# Reshaping a minibinder for thioredoxin domain-containing protein 17

Our target is thioredoxin domain-containing protein 17.

Target sequence: MNMVRTISVHGYEALTKALSGIQGSVYILFSGSQDEYGVSWCPDCVKAEPVINKNLEKAPSDATFIHCHVGDRNYWKKQDNEFRKDPKFLVKCVPTLLKFGSPQRLEEEQLFKDDLIQMMFEED

Starting minibinder: MKEERERLFRKLFKIAIWYALQYEDLSDEEIKSLAKIASFLSKGGKIENLYEKVKKFKALLKLLKMYLSGYSYEEAKKWRDEYFKKKKKEKENR

Predicted structure:
């Protein structure tokens, strides 16, 4: 029994670099970056993280889960930042969990719901 | 082939559920029902058995009627995409 591979990346360039060469399904959580105490500036991200982590065992074992820390609040607020502009992501808010390469995504308070996170991880 | 059309329509329904979660105003009960429908489809549930599950969801019901009436995947996909494009615009204008 294998757990889903998890990695953390910080910023847009690190995310795009990490995506190269990954096999299988890729799930990406976009969240506000953490301060020196490990606390995200994004309250909803803090609330969503334990719910998502609790459900990671339900992810396909051959998938990769990427926790992407988008940057500080000032960077995120810029409407022309890379995460908002890139057609591969088009992230509008944090937290966002998406299945890379598909229209499947959950945003904000949806990520407080176990059954929606589990639905994201179900394979067809 | 019929098997291929059914497979494509299952995907079409599942994506419609994801669009509904993003662009429609849904109660907690409706969200739970959509999750159950998605699970039913993921487990190989037959599309012709969807009526009772989808009859209260306008977009899903329309797609089911298109499937049962012999519409192609491309025709149904075009309708779905246009319907949710309109819903997205309505949400953005609020």
């Amino acid at each position: 029994m294998n757990m889903v591979r998890t990695i953390s990346v910080h910023g847009y360039e690190a995310l795009t670099k990490a995506l190269s060469g990954i096999q299988g399904s890729v799930y990406i959580l976009f969240s506000g970056s953490q301060d020196e105490y490990g606390v995200s500036w994004c309250p909803d991200c803090v609330k969503a993280e334990p719910v998502i982590n609790k459900n990671l065992e339900k992810a396909p074992s051959d998938a990769t889960f990427i926790h992407c820390h988008v940057g500080d609040r000032n960077y995120w607020k810029k409407q022309d930042n890379e995460f908002r502009k890139d057609p591969k992501f088009l992230v509008k808010c944090v937290p966002t969990l998406l299945k890379f390469g598909s229209p499947q995504r959950l945003e904000e308070e949806q990520l407080f719901k176990d059954d929606l996170i589990q639905m994201m991880f179900e394979e067809d | 082939m019929k098997e291929e059309r059914e497979r494509l329509f299952r995907k079409l329904f599942k994506i419609a559920i994801w669009y509904a979660l993003q662009y429609e105003d849904l109660s907690d009960e409706e969200i739970k029902s959509l999750a159950k429908i998605a699970s039913f489809l993921s487990k190989g549930g037959k599309i012709e058995n969807l009526y009772e599950k989808v009859k209260k969801f306008k977009a899903l019901l329309k797609l089911l009627k298109m499937y049962l009436s012999g519409y192609s995947y491309e025709e149904a996909k075009k309708w779905r995409d246009e319907y949710f494009k309109k819903k997205k615009k309505e949400k953005e204008n609020r």

Every effect on binding that we discuss, like every structure, is computed by a prediction model rather than measured in a laboratory.

## I15->S, W18->Y and A35->V

Let's begin with three replacements at once. On the binder's first helix, I15 rests against the target's P103, and W18 against its Q104, R105, L106, M119 and M120. On the second helix, A35 only grazes target M119.

This mutant is predicted to bind far more tightly, so it becomes our baseline, the design we build on and compare against. S15 hardly reaches P103, Y18 keeps the tryptophan's partners except R105, and V35 settles against target D115, L116 and M119. Valine plausibly fills space that alanine leaves empty, although this mutant alone cannot divide the credit.

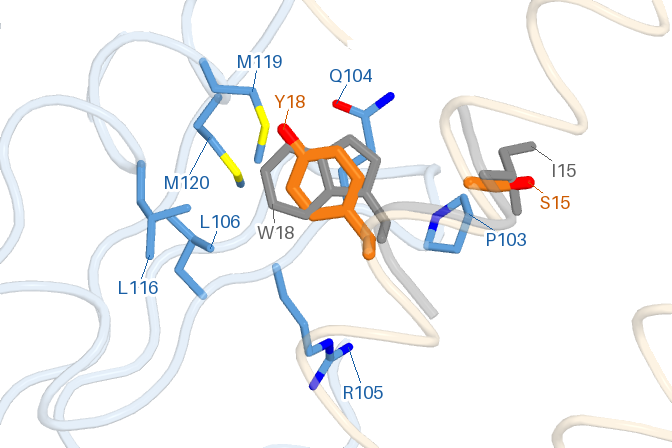
W18->Y and I15->S are shown near target P103, Q104, L106, M119 and M120, with old side chains gray, new ones orange and target residues blue. The close-ups each come from a single predicted structure, whose polar contacts are dashed; the text follows the consensus of the predictions, so the two can differ.

## K32->Y

Now take K32, on the binder's second helix, which has no steady contact with the target. It becomes tyrosine.

The replacement is expected to hurt badly. The binder can no longer be placed confidently on the target, and with no direct contact to lose, the cause is unclear.

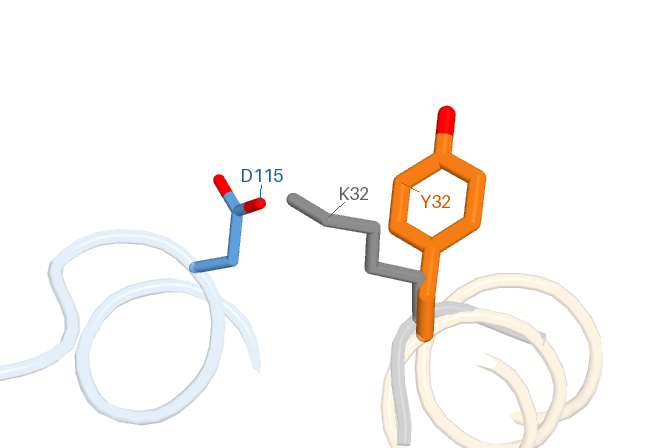
K32->Y is shown with target D115.

## Y18->Q

Back on the first helix, Y18 lies against target Q104, L106, M119 and M120. What happens with glutamine there?

Predicted binding is much weaker, and no reliable bound arrangement emerges. A flexible, polar amide probably covers the leucine and methionines poorly compared with a broad ring.

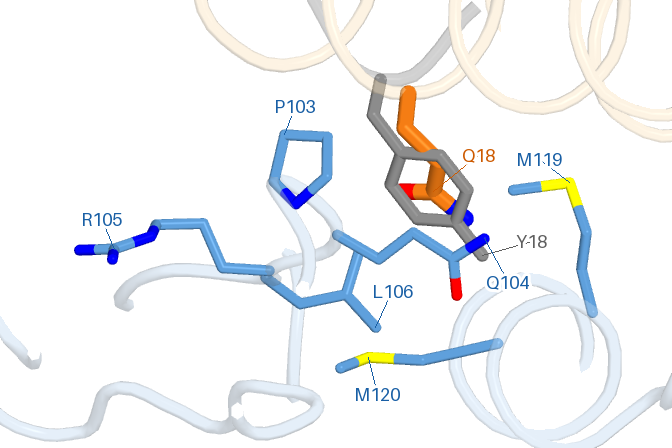
Y18->Q appears among target Q104, L106, M119 and M120.

## Y18->E

Here the same tyrosine, with the same target neighbors, becomes glutamate.

This too is expected to hurt greatly, leaving the binder's placement uncertain. Beyond losing the ring, the mutant would have to bury a charge against a largely nonpolar patch, which is likely costly.

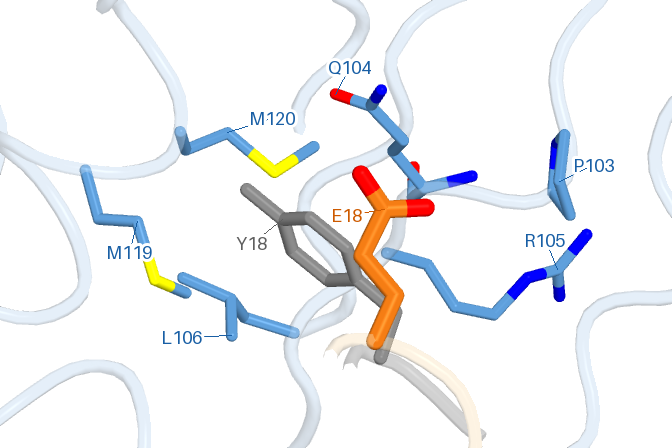
Y18->E is laid onto the baseline's pose beside target Q104, L106, M119 and M120.

## K14->H, L21->G and K32->R

In the baseline, binder K14 hydrogen-bonds to the backbone of target E122, and binder L21 makes a backbone hydrogen bond to target Q110. The third residue replaced, K32, has no regular partner.

Together, the replacements are predicted to weaken binding sharply, and we have no trustworthy complex to inspect. Histidine may lack lysine's reach, and glycine may loosen the helix, but we cannot single out a cause.

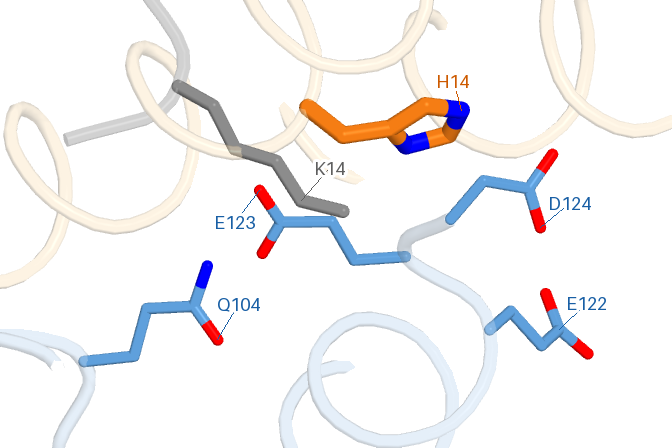
K14->H is shown near target Q104, E122, E123 and D124.

## S42->D

Next comes S42 on the binder's second helix, which brushes the target's E122 and E123. It becomes aspartate.

The mutant is predicted to bind far more weakly, with no dependable docking position. Repulsion is a reasonable guess, because the new negative charge would face the target's acidic tail.

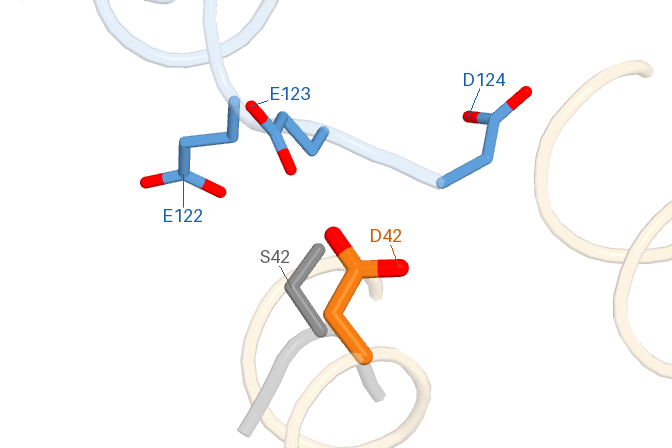
S42->D appears beside target E122, E123 and D124.

## A38->N

One helical turn earlier, binder A38 sits against target M119. Asparagine makes this side chain larger and polar.

Predicted binding is essentially unchanged, and the baseline keeps alanine. N38 still meets M119, and binder S15 now packs against target P103. Meanwhile, binder K14 loses its hydrogen bond to target E122, and binder V35 its packing with target D115. The position seems to have some room, with no net reward for using it this way.

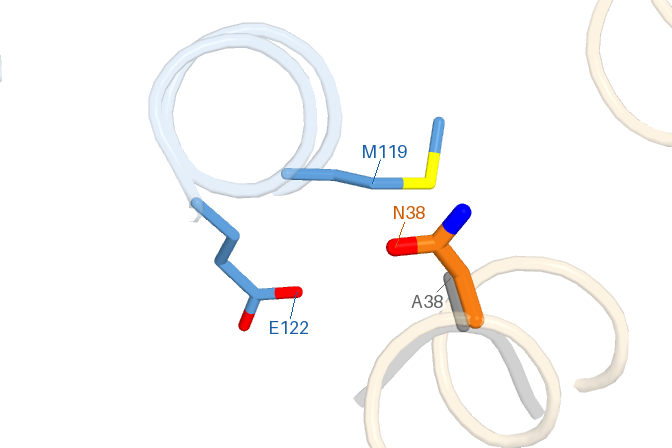
A38->N is shown with target M119 and E122.

## S15->L, L21->K and Q22->Y

These replacements all fall on the binder's first helix. S15 skims target P103, L21 has its backbone hydrogen bond to target Q110, and Q22 lightly touches target R105 and E107.

The combination is expected to hurt severely, and the model cannot settle on a complex. Added bulk or the new charge could be responsible, but their effects are tangled together.

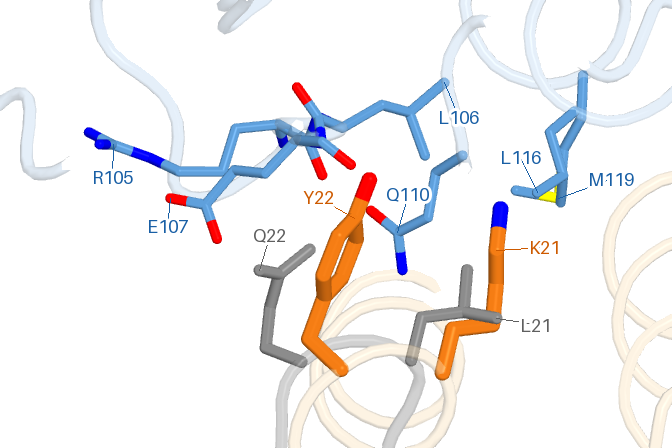
L21->K and Q22->Y are laid onto the baseline's pose near target R105, E107, Q110 and L116.

## V35->A

Now binder V35, which nestles against target D115, L116 and M119, returns to its original alanine.

Predicted binding becomes much weaker. A35 scarcely reaches those residues, and a new hydrogen bond from binder S39 to target E122 does not compensate. Because this reversal comes alone, we can now give valine credit of its own, most likely for the packing its extra methyl groups supply.

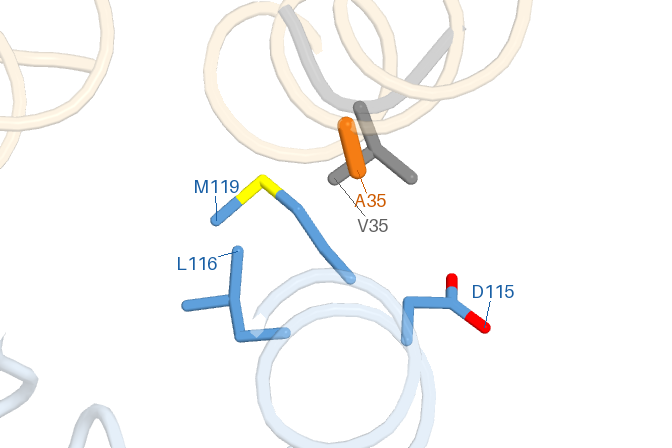
V35->A is shown against target D115, L116 and M119.

## Y18->V, A38->G and S42->E

This mutant alters both helices. Binder Y18 covers target Q104, L106, M119 and M120, binder A38 leans on M119, and binder S42 just reaches target E122 and E123.

It is predicted to bind far more weakly, and its position on the target is unresolved. Ring loss, a helix-loosening glycine and an acid beside the acidic tail are all plausible contributors.

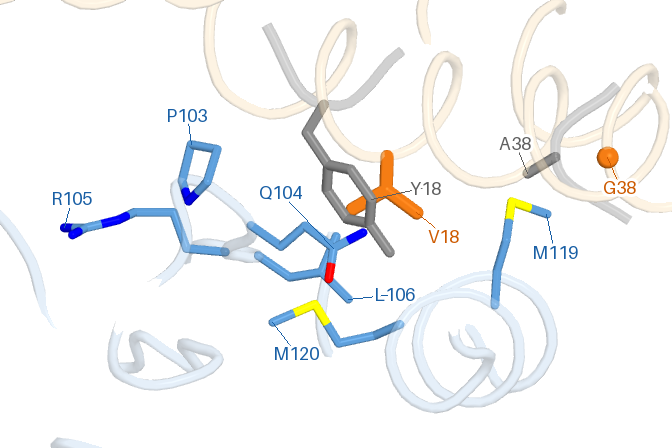
Y18->V and A38->G appear with target Q104, L106, M119 and M120.

## L21->D, K32->E and K88->S

Of these binder residues, only L21 engages the target steadily, through its backbone hydrogen bond to Q110. K32 and K88, the latter on the fifth helix, have no lasting contacts with it.

The set is expected to hurt a great deal, and no convincing complex results. Every replacement makes the binder more negative, which may suit a site with several acids poorly, though none is tested separately.

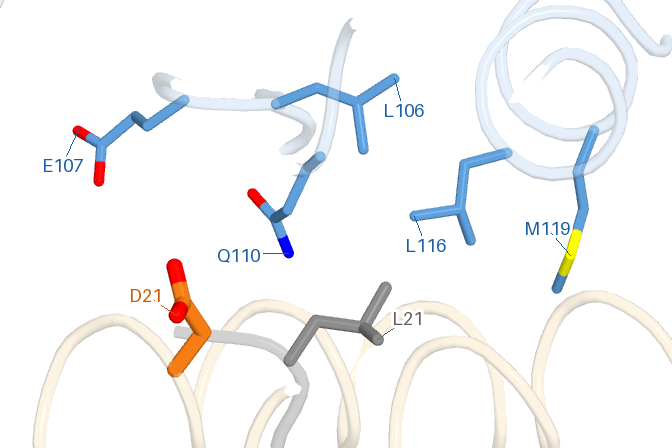
L21->D is shown near target L106, E107, Q110 and L116.

## L21->T

What about changing L21 alone? With its backbone bonded to target Q110, this leucine gives way to the smaller, polar threonine.

The prediction is for much weaker binding. Yet T21 hydrogen-bonds to Q110 and packs against target L116, binder I17 meets target M119, and binder Y18 adds packing with target R105 and a backbone hydrogen bond to Q110. Against that, binder K14 loses its bond to target E122, and binder Y19 leaves target P103. These contacts do not readily explain so large a drop, although threonine's poorer fit to helices may contribute.

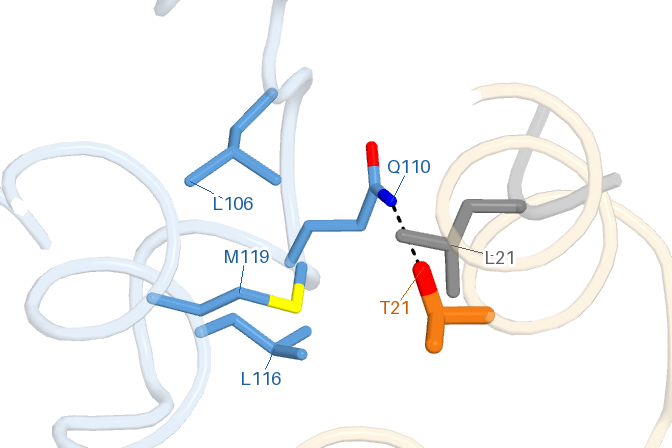
L21->T appears with target L106, Q110, L116 and M119.

## Y18->F

We return to binder Y18, lying across target Q104, L106, M119 and M120. Phenylalanine removes only its hydroxyl.

This replacement is expected to help, and the mutant becomes the new baseline. F18 keeps the same partners. Nearby, binder K14 gains packing with Q104 and a hydrogen bond to the backbone of M119, while binder I17 also meets M119. A wholly nonpolar ring probably sits more comfortably here, letting its neighbors engage.

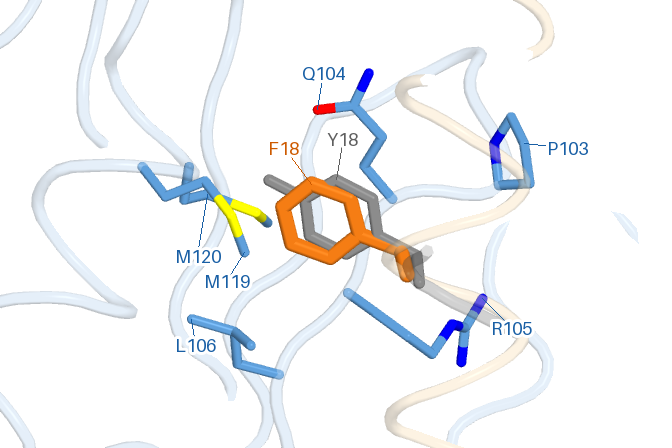
Y18->F is shown among target Q104, L106, M119 and M120.

## V35->A, A38->S and S42->P

Along the second helix of this baseline, V35 presses on target D115 and M119, A38 on M119, and S42 on target E122.

With all three replaced, the binder is predicted to hold far more weakly. A35 only skims M119, and P42 only skims target E123. S38 stays against M119, and both it and binder S39 form hydrogen bonds to E122. Losing valine is a likely cause, given its earlier reversal, and proline may also distort the helix.

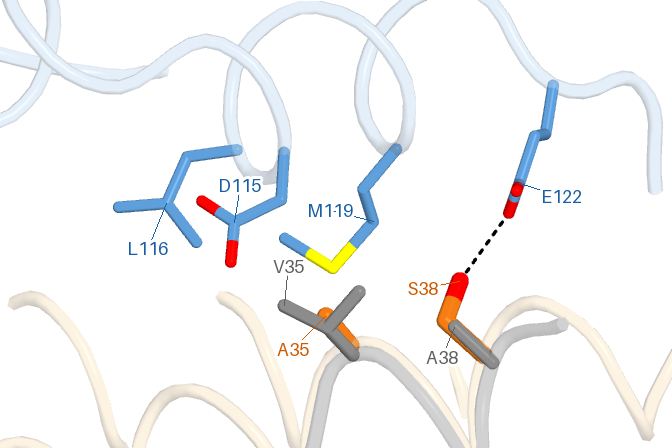
V35->A and A38->S appear beside target D115, L116, M119 and E122.

## K14->Y

Binder K14 now packs against target Q104 and M119, hydrogen-bonds to the target backbone at M119 and E122, and forms a salt bridge with target D124. It becomes tyrosine.

The change is expected to hurt substantially. Y14 packs against Q104 and D124 and keeps the bond to M119, but lacks the E122 bond and the salt bridge. Binder K11 pairs with D124 instead, while binder S42 loses its packing with E122. Lysine's flexible, positive tip seems better matched to this tail.

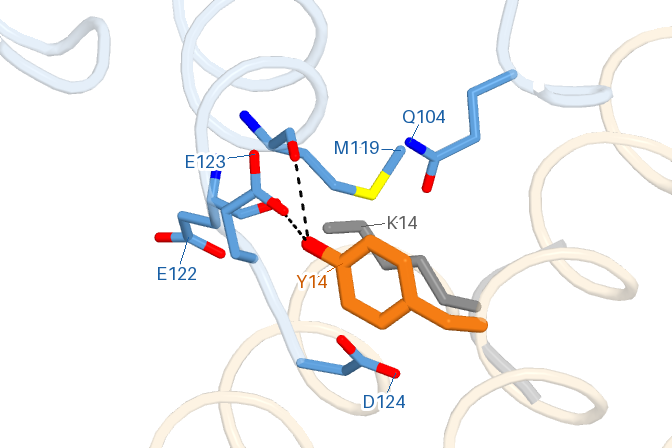
K14->Y is shown near target Q104, M119, E122 and D124.

## F18->L

Binder F18 rests on target Q104, L106, M119 and M120. Leucine offers a branched side chain that is also nonpolar.

This mutant is predicted to bind much more weakly, with no well-defined bound position. Being hydrophobic is apparently insufficient, and the ring's size or flatness probably matters.

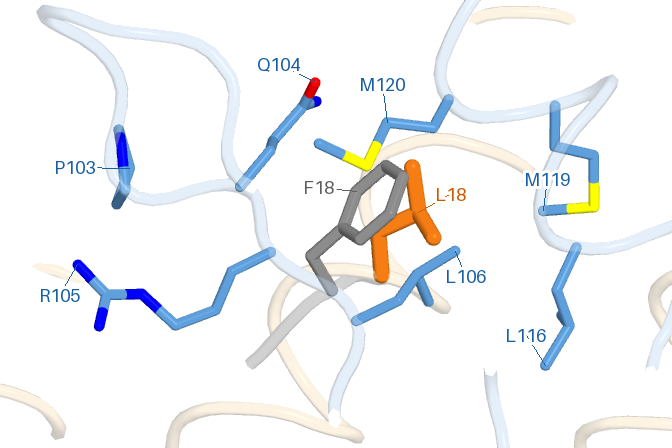
F18->L appears with target Q104, L106, M119 and M120.

## F18->M

Facing the same target patch, F18 now becomes methionine, which is long and flexible.

Again, predicted binding falls steeply, and the complex is too uncertain to interpret. A slender chain likely cannot reproduce the broad, rigid face of a ring.

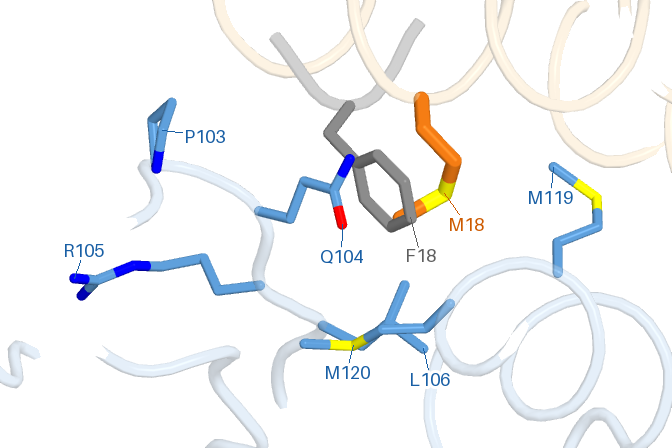
F18->M is shown among target Q104, L106, M119 and M120.

## I15->S, W18->F and A35->V together

The best design overall is the baseline reached with Y18->F, which carries S15, F18 and V35. It is predicted to bind far more tightly than the starting design, and its interface is modelled with confidence.

Final sequence: MKEERERLFRKLFKSAIFYALQYEDLSDEEIKSLVKIASFLSKGGKIENLYEKVKKFKALLKLLKMYLSGYSYEEAKKWRDEYFKKKKKEKENR

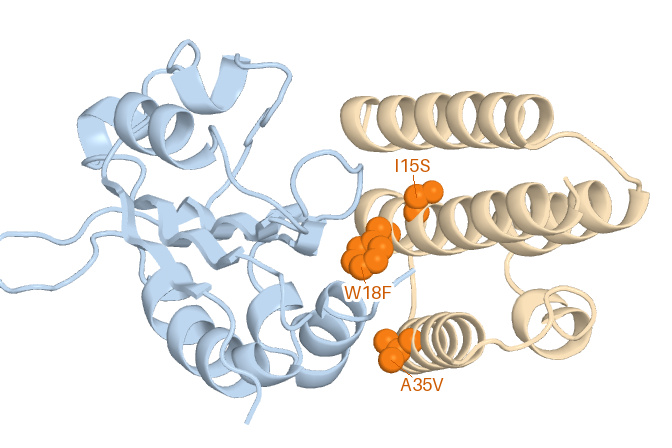
The whole final complex has the target in pale blue and the binder in pale orange, with side chains that differ from the start as orange spheres.

So what does this target want? The predictions favor two binder helices gathered around target M119. Binder position 18 needs an aromatic ring against target Q104, L106, M119 and M120, with phenylalanine ahead of tyrosine. Position 35 needs more bulk than alanine, which valine provides. At position 14, lysine is favored for reaching the target's backbone and acidic tail.

The predictions also favor keeping binder L21 and K32, although their contacts do not tell us why. Position 38 accepts alanine or asparagine, and serine at 15 is never tested alone. They argue against non-aromatic residues at 18, an acid at 42, and trusting new hydrogen bonds to make up for lost nonpolar packing.